# Mutating a minibinder against an Aeromonas HEPN domain-containing protein

A methionine lies at the centre of this site, its flexible, nonpolar side chain set on a helical surface ringed by lysines and arginines. The target is a HEPN domain-containing protein from Aeromonas, and the binder is a 94-residue miniprotein. All structures and outcomes here come from a predictive model, and real binding may differ.

Target sequence: MLKGLVYMPISPIAFSDSAKALLSVGGEVDYRNAASRAYYCMYHSIQRKVLSQCNNIPLYPKAGVHAALIRFLEDGGKKGGIGSIDAKECLKLSMALGAAKRLRARADYDLDDVFSRTDAEQVIRSAERFV

Starting binder: STGLSASNRRRMRRRIRRIVRKLERSGSSSRRARMIDRHLRVADLWFEEDDEDGADADDIEDLLDGLLYLMREAGSESPAAVIRELRDIFDADD

Co-folded model of the target and the binder:
């Protein structure tokens, strides 16, 4: 087996790099995939930031891990912050994640709508704010 | 900085709170209630009259996306026009 070597961990930026490569292909499905990859860059970047300030993100009834992160940030906005992330920043992060998550949902599920290069670029730009 | 005057920060806060209170009356899943509460807190924290660094243009677009979503879910009248009004307040030169 060739693979006794230590593997480098993937970082969130790898998803953004993949998203930009997909923009270059230039089809609508590529824009949709770019938005999805950029969203995951954003999600993981913000999750890592939050987990640097707390032990875990709580589970919430009927919420997946994305919704749980958003809700935890909402609660941080109500409770004066999460560690060094103050309440105002918690709200900015939760709002930004919510917006990107909705745009990614359009990309993945709304096949009756046009999804443009500009839409994909918006998610990429949003992700880059938090890398 | 955003460049908003204290007057325009006050206009933003008032208009957002008015929209959100109207949405609150149309109630009521627990998810909607949490999003509504979040927008009320944003109106108060981001547009304080003495805090010029509360929100930049990217923050505003994220807020407007969330409001548009809530208004469309509630069946509000003319949601795009309301969003345009808010954007106009943010972009206003004083």
């Amino acid at each position: 087996m060739l693979k006794g070597l230590v593997y480098m961990p993937i970082s969130p930026i790898a998803f953004s790099d993949s998203a930009k490569a997909l923009l270059s292909v230039g089809g609508e499905v590529d824009y949709r995939n770019a938005a999805s990859r950029a969203y995951y860059c954003m999600y993981h970047s913000i999750q890592r930031k939050v987990l640097s300030q707390c032990n875990n993100i709580p589970l919430y009834p009927k919420a997946g891990v994305h919704a749980a992160l958003i809700r935890f940030l909402e609660d941080g906005g109500k409770k004066g912050g999460i560690g060094s992330i103050d309440a105002k920043e918690c709200l900015k992060l939760s709002m930004a994640l919510g917006a990107a998550k909705r745009l990614r949902a359009r990309a993945d599920y709304d096949l009756d709508d046009v999804f443009s290069r500009t839409d994909a670029e918006q998610v990429i730009r949003s992700a880059e704010r938090f890398v | 900085s955003t460049g908003l005057s204290a007057s325009n920060r006050r206009r933003m806060r008032r208009r957002i709170r008015r929209i959100v209170r109207k949405l609150e009356r149309s109630g009521s899943s627990s998810r909607r209630a949490r999003m509504i509460d979040r927008h009320l807190r944003v109106a108060d924290l981001w547009f304080e009259e003495d805090d010029e660094d509360g929100a930049d243009a990217d923050d505003i677009e994220d807020l407007l996306d969330g409001l548009l979503y809530l208004m469309r879910e509630a069946g509000s009248e003319s949601p795009a026009a309301v969003i345009r009004e808010l954007r106009d307040i943010f972009d206003a030169d004083d």

Binder helices 2 and 3 and their connecting loop face that methionine, the target's Met95. Each variant is made from, and compared with, the incumbent, meaning the best design so far.

## R38K/D58A/D59P/D65L

Binder Arg38 lies against target Met95 and pairs with Glu74. On binder helix 3, Asp58, Asp59 and Asp65 form salt bridges among the target's Lys92, Arg102 and Arg129.

The variant scores far below the starting design and has no reliable placement. Removing three acids from opposite a basic surface is probably costly, and proline may distort the helix.

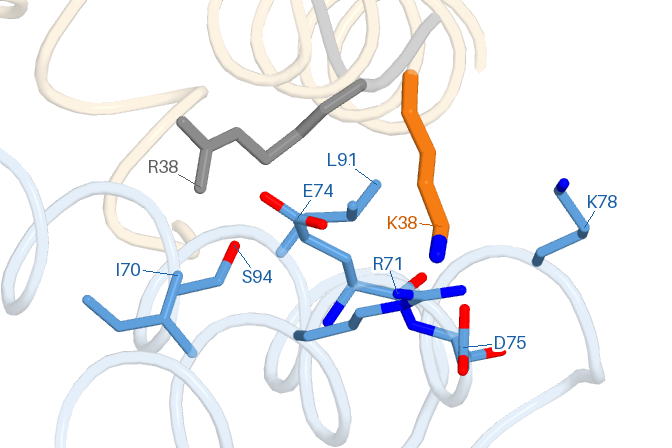
R38K, overlaid on the incumbent's pose near target Glu74 and Leu91, with the old side chain gray, the new one orange and target residues blue. In every panel, a dashed line is a polar contact in that particular model; some don't hold up in repeat predictions, and the text doesn't count them.

## R38W/A55V/D58H/Y69D

Binder Arg38 and Asp58 pair with target Glu74 and Arg129, respectively. The binder's Ala55, in the loop, grazes target Lys92, while its Tyr69 rests on Arg102.

This is a much poorer predicted binder, with an uncertain pose. Tryptophan cannot replace arginine's charge, nor histidine aspartate's, so lost salt bridges may contribute.

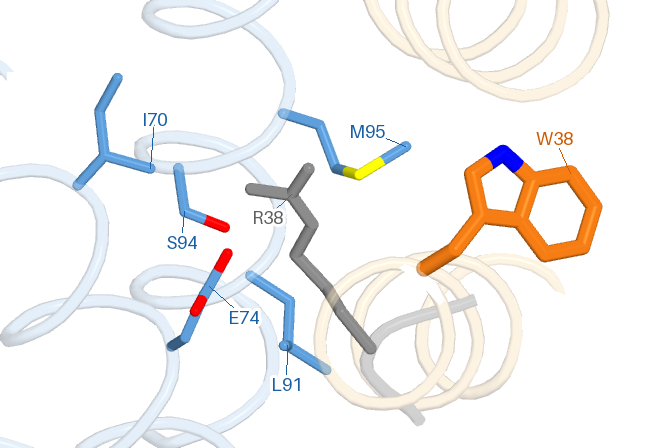
R38W, overlaid on the incumbent's pose beside target Glu74 and Met95.

## R38Q/A55E/L63F/D65W

Alongside binder Arg38 and Ala55, this changes Leu63, which touches target Met95, and Asp65, which pairs with target Arg102.

It scores well below the incumbent, and no trustworthy complex emerges. Two charge pairs are removed, and the new aromatic rings might crowd helix 3 against the target.

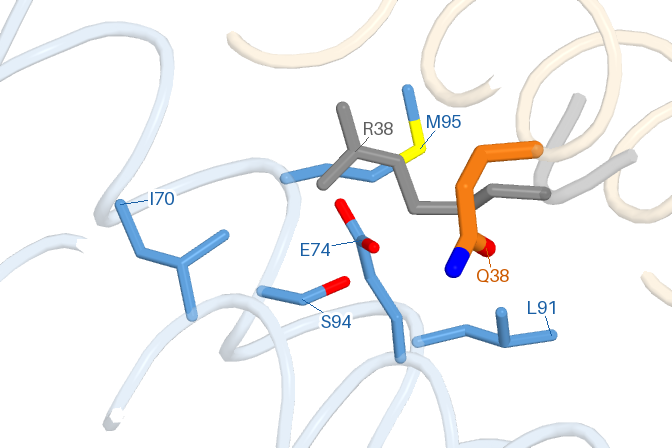
R38Q beside target Glu74, Leu91 and Met95.

## R41S/V42F/L45E/A55R

On binder helix 2, Arg41 lies along target Lys78, Val42 covers Leu91 and Met95, and Leu45 meets Leu91. Binder Ala55 is at the edge of the interface.

The result is a far poorer predicted binder without a dependable pose. Phenylalanine may be too large at 42, and arginine at 55 brings positive charge near target Lys92.

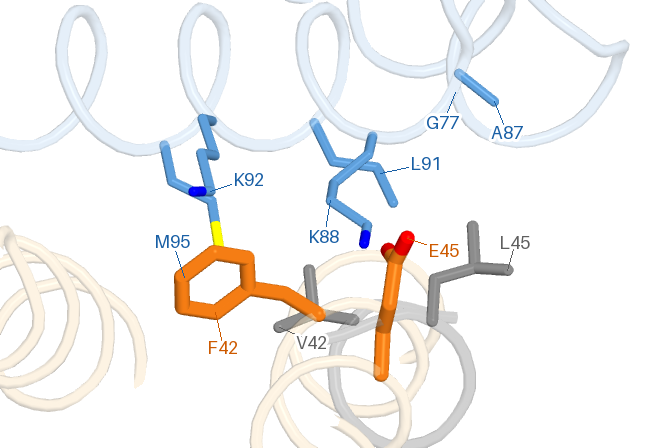
V42F and L45E near target Lys88, Leu91 and Met95.

## R34K/R38Q/D51K/Y69T

Binder Arg34 lies against the like-charged target Arg71. The binder's Arg38 and Asp51 pair with target Glu74 and Lys88, and its Tyr69 contacts Arg102.

Again the variant scores far below the incumbent, its placement unresolved. D51K turns an attraction to target Lys88 into a likely repulsion, though the other mutations may share the cost.

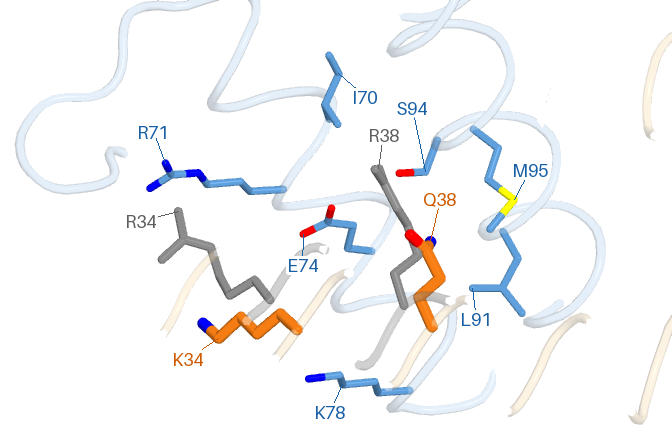
R38Q and R34K near target Arg71, Glu74 and Met95.

## W46F/A55P/D59L/D65N

Binder Trp46 lies across target Lys92 and Met95, and Ala55 only brushes Lys92. Binder Asp59 pairs with target Lys92 and Arg129, and Asp65 with Arg102.

This variant scores far above the starting design and becomes the incumbent, carrying all four mutations forward.

Binder Phe46 now sits against target Lys88, Leu91 and Lys92, while Leu59 covers Lys92 and Met95. Binder Asn65 keeps its contact with target Ala99 and hydrogen-bonds to Arg102. Pro55 makes no lasting contact, but its neighbour Asp56 gains a salt bridge to target Lys92, and binder Arg41 hydrogen-bonds to the backbone of target Gly77. The binder's Val42 and Leu45 lose their packing on Leu91, and its Gly54 loses a backbone hydrogen bond to Lys92.

Leucine plausibly suits methionine and the hydrocarbon stem of lysine, with Asp56 taking over the charge pairing. No mutation can be credited alone.

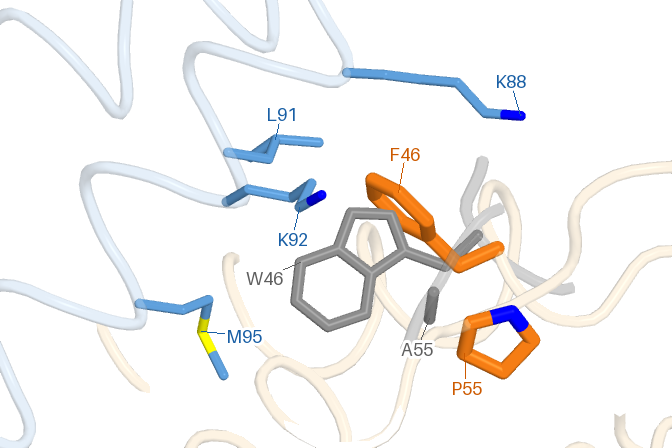
W46F and A55P near target Lys88, Leu91, Lys92 and Met95.

## R38K/F46M/L63M/Y69F

Binder Arg38 pairs with target Glu74, and Phe46 spans Lys88, Leu91 and Lys92. The binder's Leu63 and Tyr69 touch target Met95 and Arg102, respectively.

The variant scores below the incumbent. Binder Lys38 keeps the salt bridge and adds a hydrogen bond to target Ser94, and Met63 and Phe69 preserve their predecessors' contacts. However, binder Met46 finds no steady partner and Leu59 leaves target Met95, suggesting that a flexible chain replaces the ring poorly.

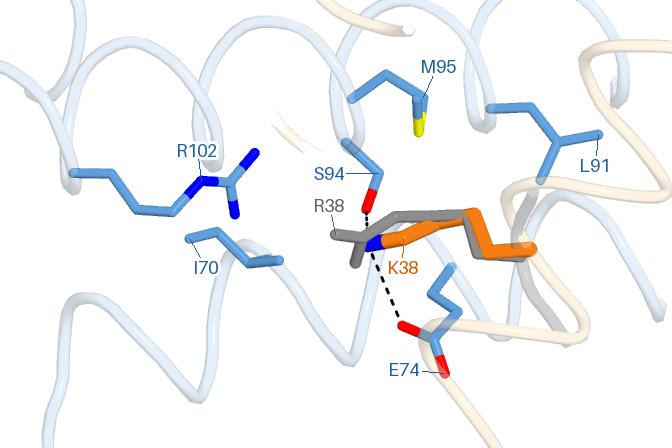
R38K beside target Glu74, Ser94 and Met95.

## R34K/D37E/L45F/L59D

In the incumbent, binder Arg34 touches target Arg71 and pairs with Glu74, while Asp37 pairs with Lys78. Binder Leu45 skims target Lys88 and Leu91, and Leu59 covers Lys92 and Met95.

This is a much poorer predicted binder. Its Glu37 keeps the bridge and its Phe45 packs against target Lys88 and Leu91, but its Lys34 loses Glu74. Binder Asp59 pairs with target Lys92 and gives up Met95, while the Asp56 bridge and Arg41 hydrogen bond disappear. Nonpolar cover at 59 may be worth more than a charge pair.

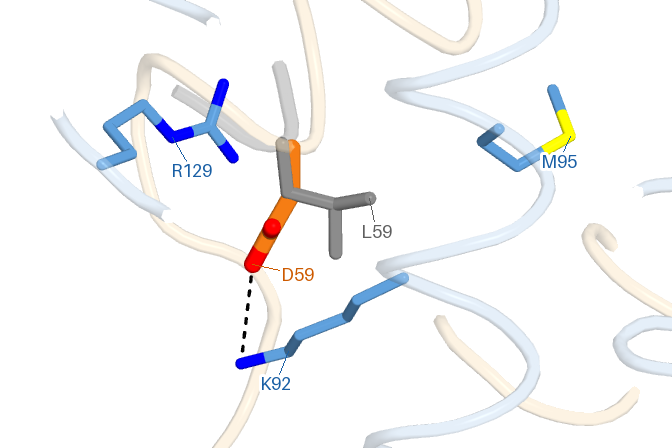
L59D near target Lys92, Met95 and Arg129.

## R41E/F46Q/L59P/G66R

Binder Arg41 hydrogen-bonds to target Gly77, Phe46 and Leu59 both touch Lys92, and Gly66 just reaches Arg102.

The variant falls far below the incumbent and cannot be placed with confidence. Likely costs include weaker nonpolar packing, a proline within helix 3 and a positive charge beside target Arg102.

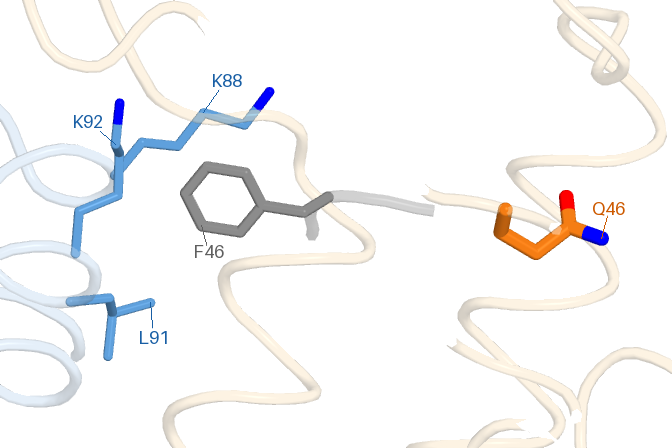
F46Q, overlaid on the incumbent's pose by target Lys88, Leu91 and Lys92.

## M35F/H39V/F46W/D56G

Binder Met35 touches target Arg102, and His39 touches Met95. The binder's Phe46 and Asp56 both engage target Lys92.

A far poorer predicted binder results, with no convincing pose. Tryptophan at 46 is compatible with the starting interface, so the lost Asp56 bridge or the other helix 2 changes may also matter.

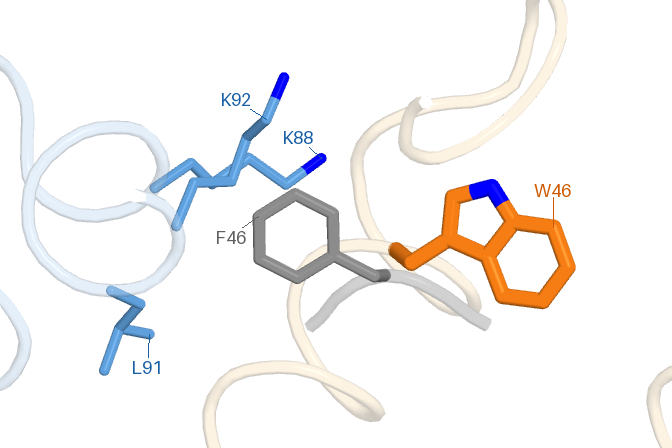
F46W, overlaid on the incumbent's pose by target Lys88, Leu91 and Lys92.

## R34E/R38F/D62N/G66A

Binder Arg34 and Arg38 both pair with target Glu74. Binder Asp62 lies against target Met95, Ala96 and Ala99 and pairs with Arg129, while Gly66 is near Arg102.

The variant scores far below the incumbent, and its docking is uncertain. Target Glu74 loses both positive partners and Arg129 one of its acids, which could explain the drop.

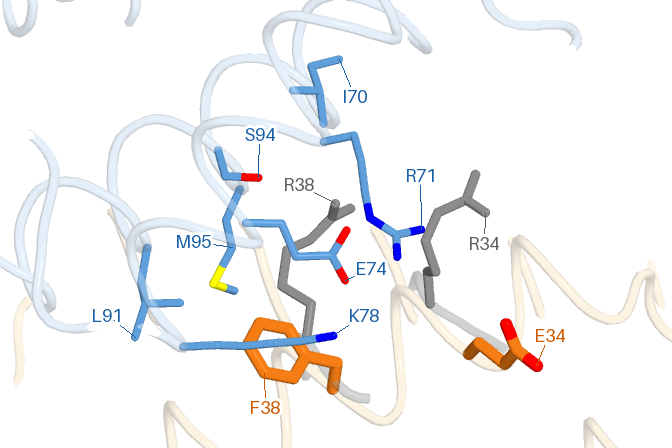
R38F and R34E near target Arg71, Glu74 and Met95.

## R41K/D56T/D62G/L63F

Binder Arg41 reaches the backbone of target Gly77, and Asp56 pairs with Lys92. The binder's Asp62 and Leu63 both meet target Met95.

This too is a much poorer predicted binder, lacking a settled pose. Glycine removes the packing and charge of Asp62 and may loosen the helix, while threonine cannot form a salt bridge.

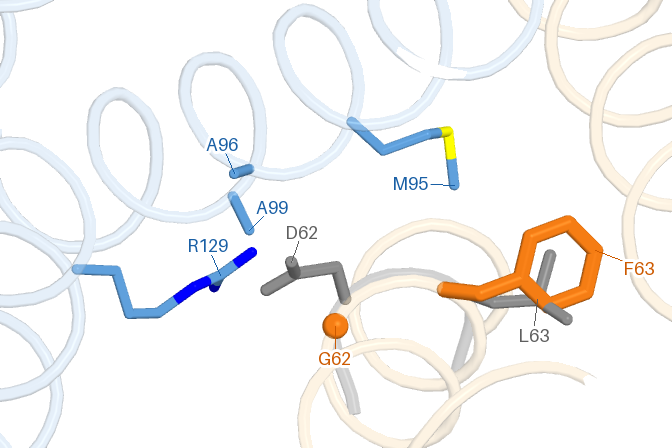
D62G and L63F, overlaid on the incumbent's pose near target Met95, Ala99 and Arg129.

## F46I/D56S/D62L/N65I

Binder Phe46 and Asp56 engage target Lys92, Asp62 pairs with Arg129, and Asn65 hydrogen-bonds to Arg102.

The variant scores far below the incumbent. Binder Ile46 and Ser56 make no persistent contact. Binder Leu62 touches target Ala96, Ala99 and Ser126, and Ile65 moves to Leu103, leaving both arginines. The Asp51 bridge to target Lys88 also goes. The new nonpolar contacts apparently do not repay these losses.

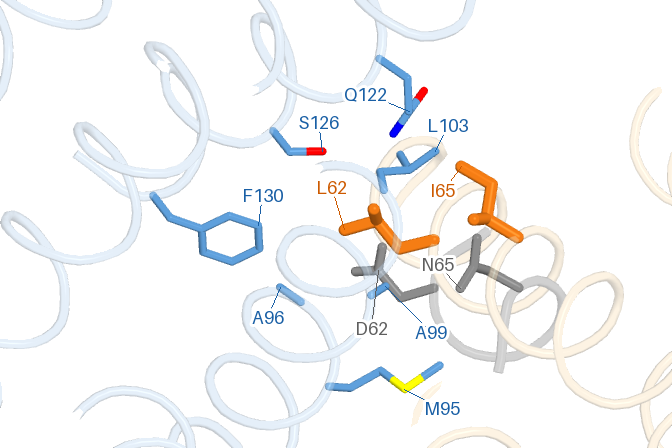
D62L and N65I near target Ala96, Ala99, Leu103 and Ser126.

## R34E/R38E/D51E/D56E

Binder Arg34 and Arg38 pair with target Glu74, while the loop's Asp51 and Asp56 pair with target Lys88 and Lys92.

Predicted binding is far poorer, and no reliable pose is found. The loop keeps its charges, so two new acids facing target Glu74 are the likelier cause.

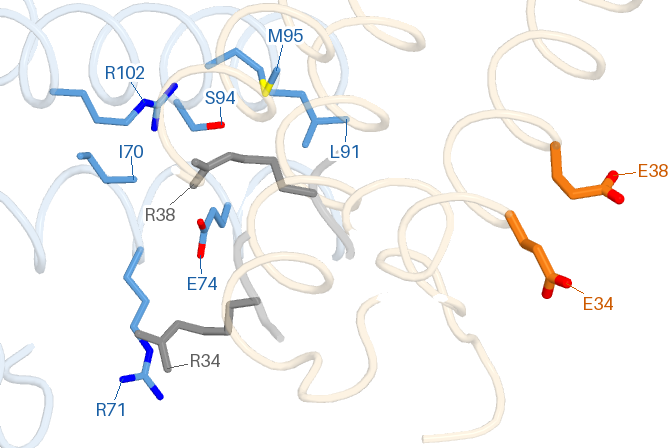
R38E and R34E, overlaid on the incumbent's pose near target Arg71 and Glu74.

## H39V/F46Y/N65E/D93L

Binder His39 touches target Met95, Phe46 spans Lys88, Leu91 and Lys92, and Asn65 bonds to Arg102. Binder Asp93 has no regular target contact.

The variant scores far below the incumbent, with its position in doubt. Valine may cover Met95 poorly, or tyrosine's hydroxyl may not fit, but the contacts cannot decide.

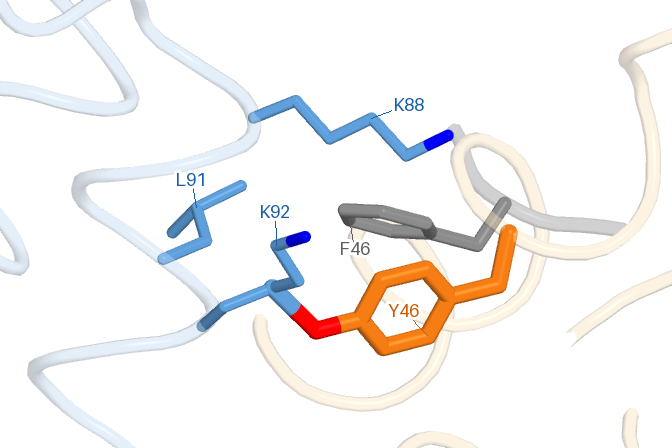
F46Y beside target Lys88, Leu91 and Lys92.

## D37E/D58Q/G66K/Y69H

Binder Asp37 and Asp58 pair with target Lys78 and Arg129. The binder's Gly66 and Tyr69 lie by target Arg102.

This is a far poorer predicted binder with no credible placement. Glutamate at 37 has kept its bridge before, so suspicion falls on neutralizing Asp58 and putting lysine near target Arg102.

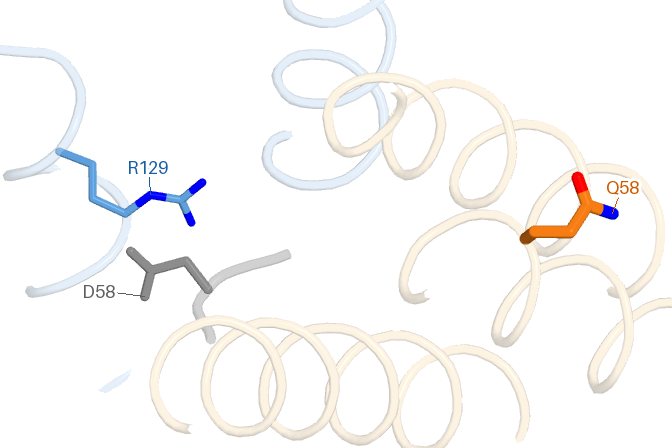
D58Q, overlaid on the incumbent's pose beside target Arg129.

## N8T/R15E/L40R/F90Y

Binder Asn8 and Arg15 sit in helix 1, Leu40 in helix 2 and Phe90 in helix 4. None steadily touches the target.

The variant scores above the incumbent and replaces it, with all four mutations retained. The new side chains also stay off the target. Binder Val42 regains target Leu91, while Arg34 loses its bridge to Glu74. The contacts do not explain the gain, which may arise within the binder's own fold.

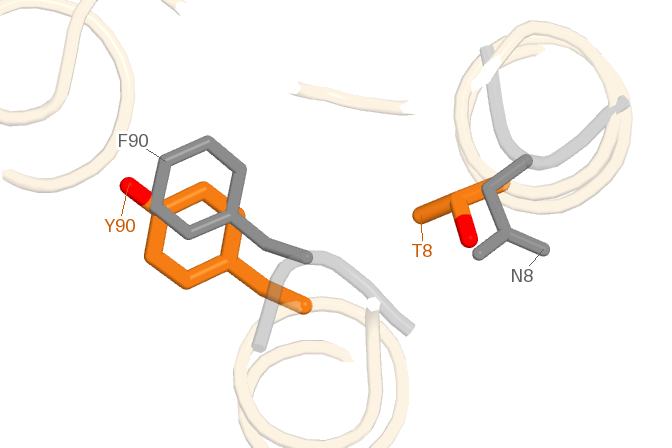
N8T and F90Y, with no target residue close enough to be drawn.

## R41S/F46Q/D58S/L63M

Binder Arg41 contacts target Gly77 and Lys78, and Phe46 covers Lys88, Leu91 and Lys92. Binder Asp58 pairs with target Arg129, and Leu63 touches Met95.

The variant scores far below the new incumbent and yields no dependable complex. Methionine at 63 has preserved its contact before, so losing the ring, backbone hydrogen bond and salt bridge probably matters more.

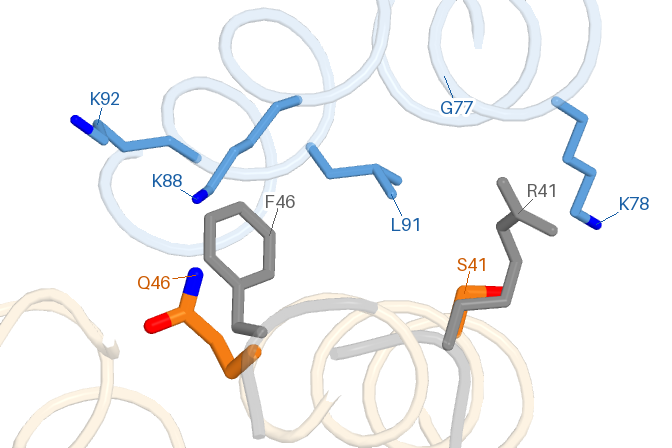
R41S and F46Q near target Gly77, Lys78, Leu91 and Lys92.

## What the target wants from a binder

The best design combines W46F/A55P/D59L/D65N with N8T/R15E/L40R/F90Y. It is a far better predicted binder than the start, and its interface is modelled with confidence.

Final binder: STGLSASTRRRMRREIRRIVRKLERSGSSSRRARMIDRHRRVADLFFEEDDEDGPDADLIEDLLNGLLYLMREAGSESPAAVIRELRDIYDADD

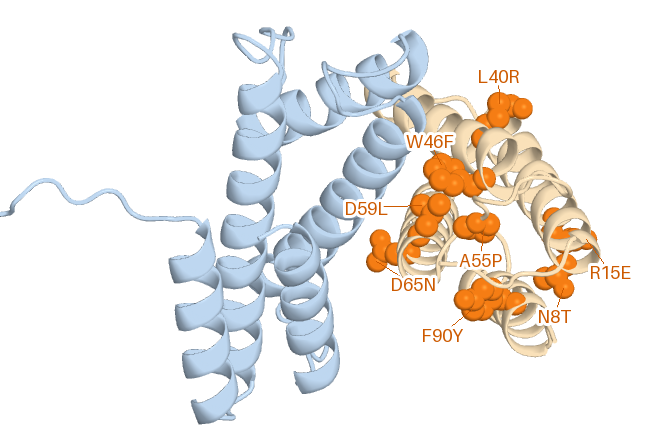
The final complex, with the target pale blue, the binder pale orange and side chains that differ from the start as orange spheres.

Because mutations come in groups, each positional preference is an inference. The predictions favor nonpolar cover over target Leu91, Met95 and the stem of Lys92, supplied by binder Val42, Phe46, Leu59 and Leu63, with His39 alongside.

Around that centre they favor matched polar partners. Binder aspartates at 37, 51 and 56 meet target Lys78, Lys88 and Lys92, and those at 58 and 62 meet Arg129. Binder Arg38 answers target Glu74, Arg41 bonds to the Gly77 backbone, and Asn65 and Tyr69 engage Arg102.

They disfavor losing the positive charge at binder position 38, replacing the ring at 46 with a flexible or polar chain, putting proline at 59, stripping the acids that face target Arg129, and adding positive charges opposite the target's Lys88, Lys92 or Arg102.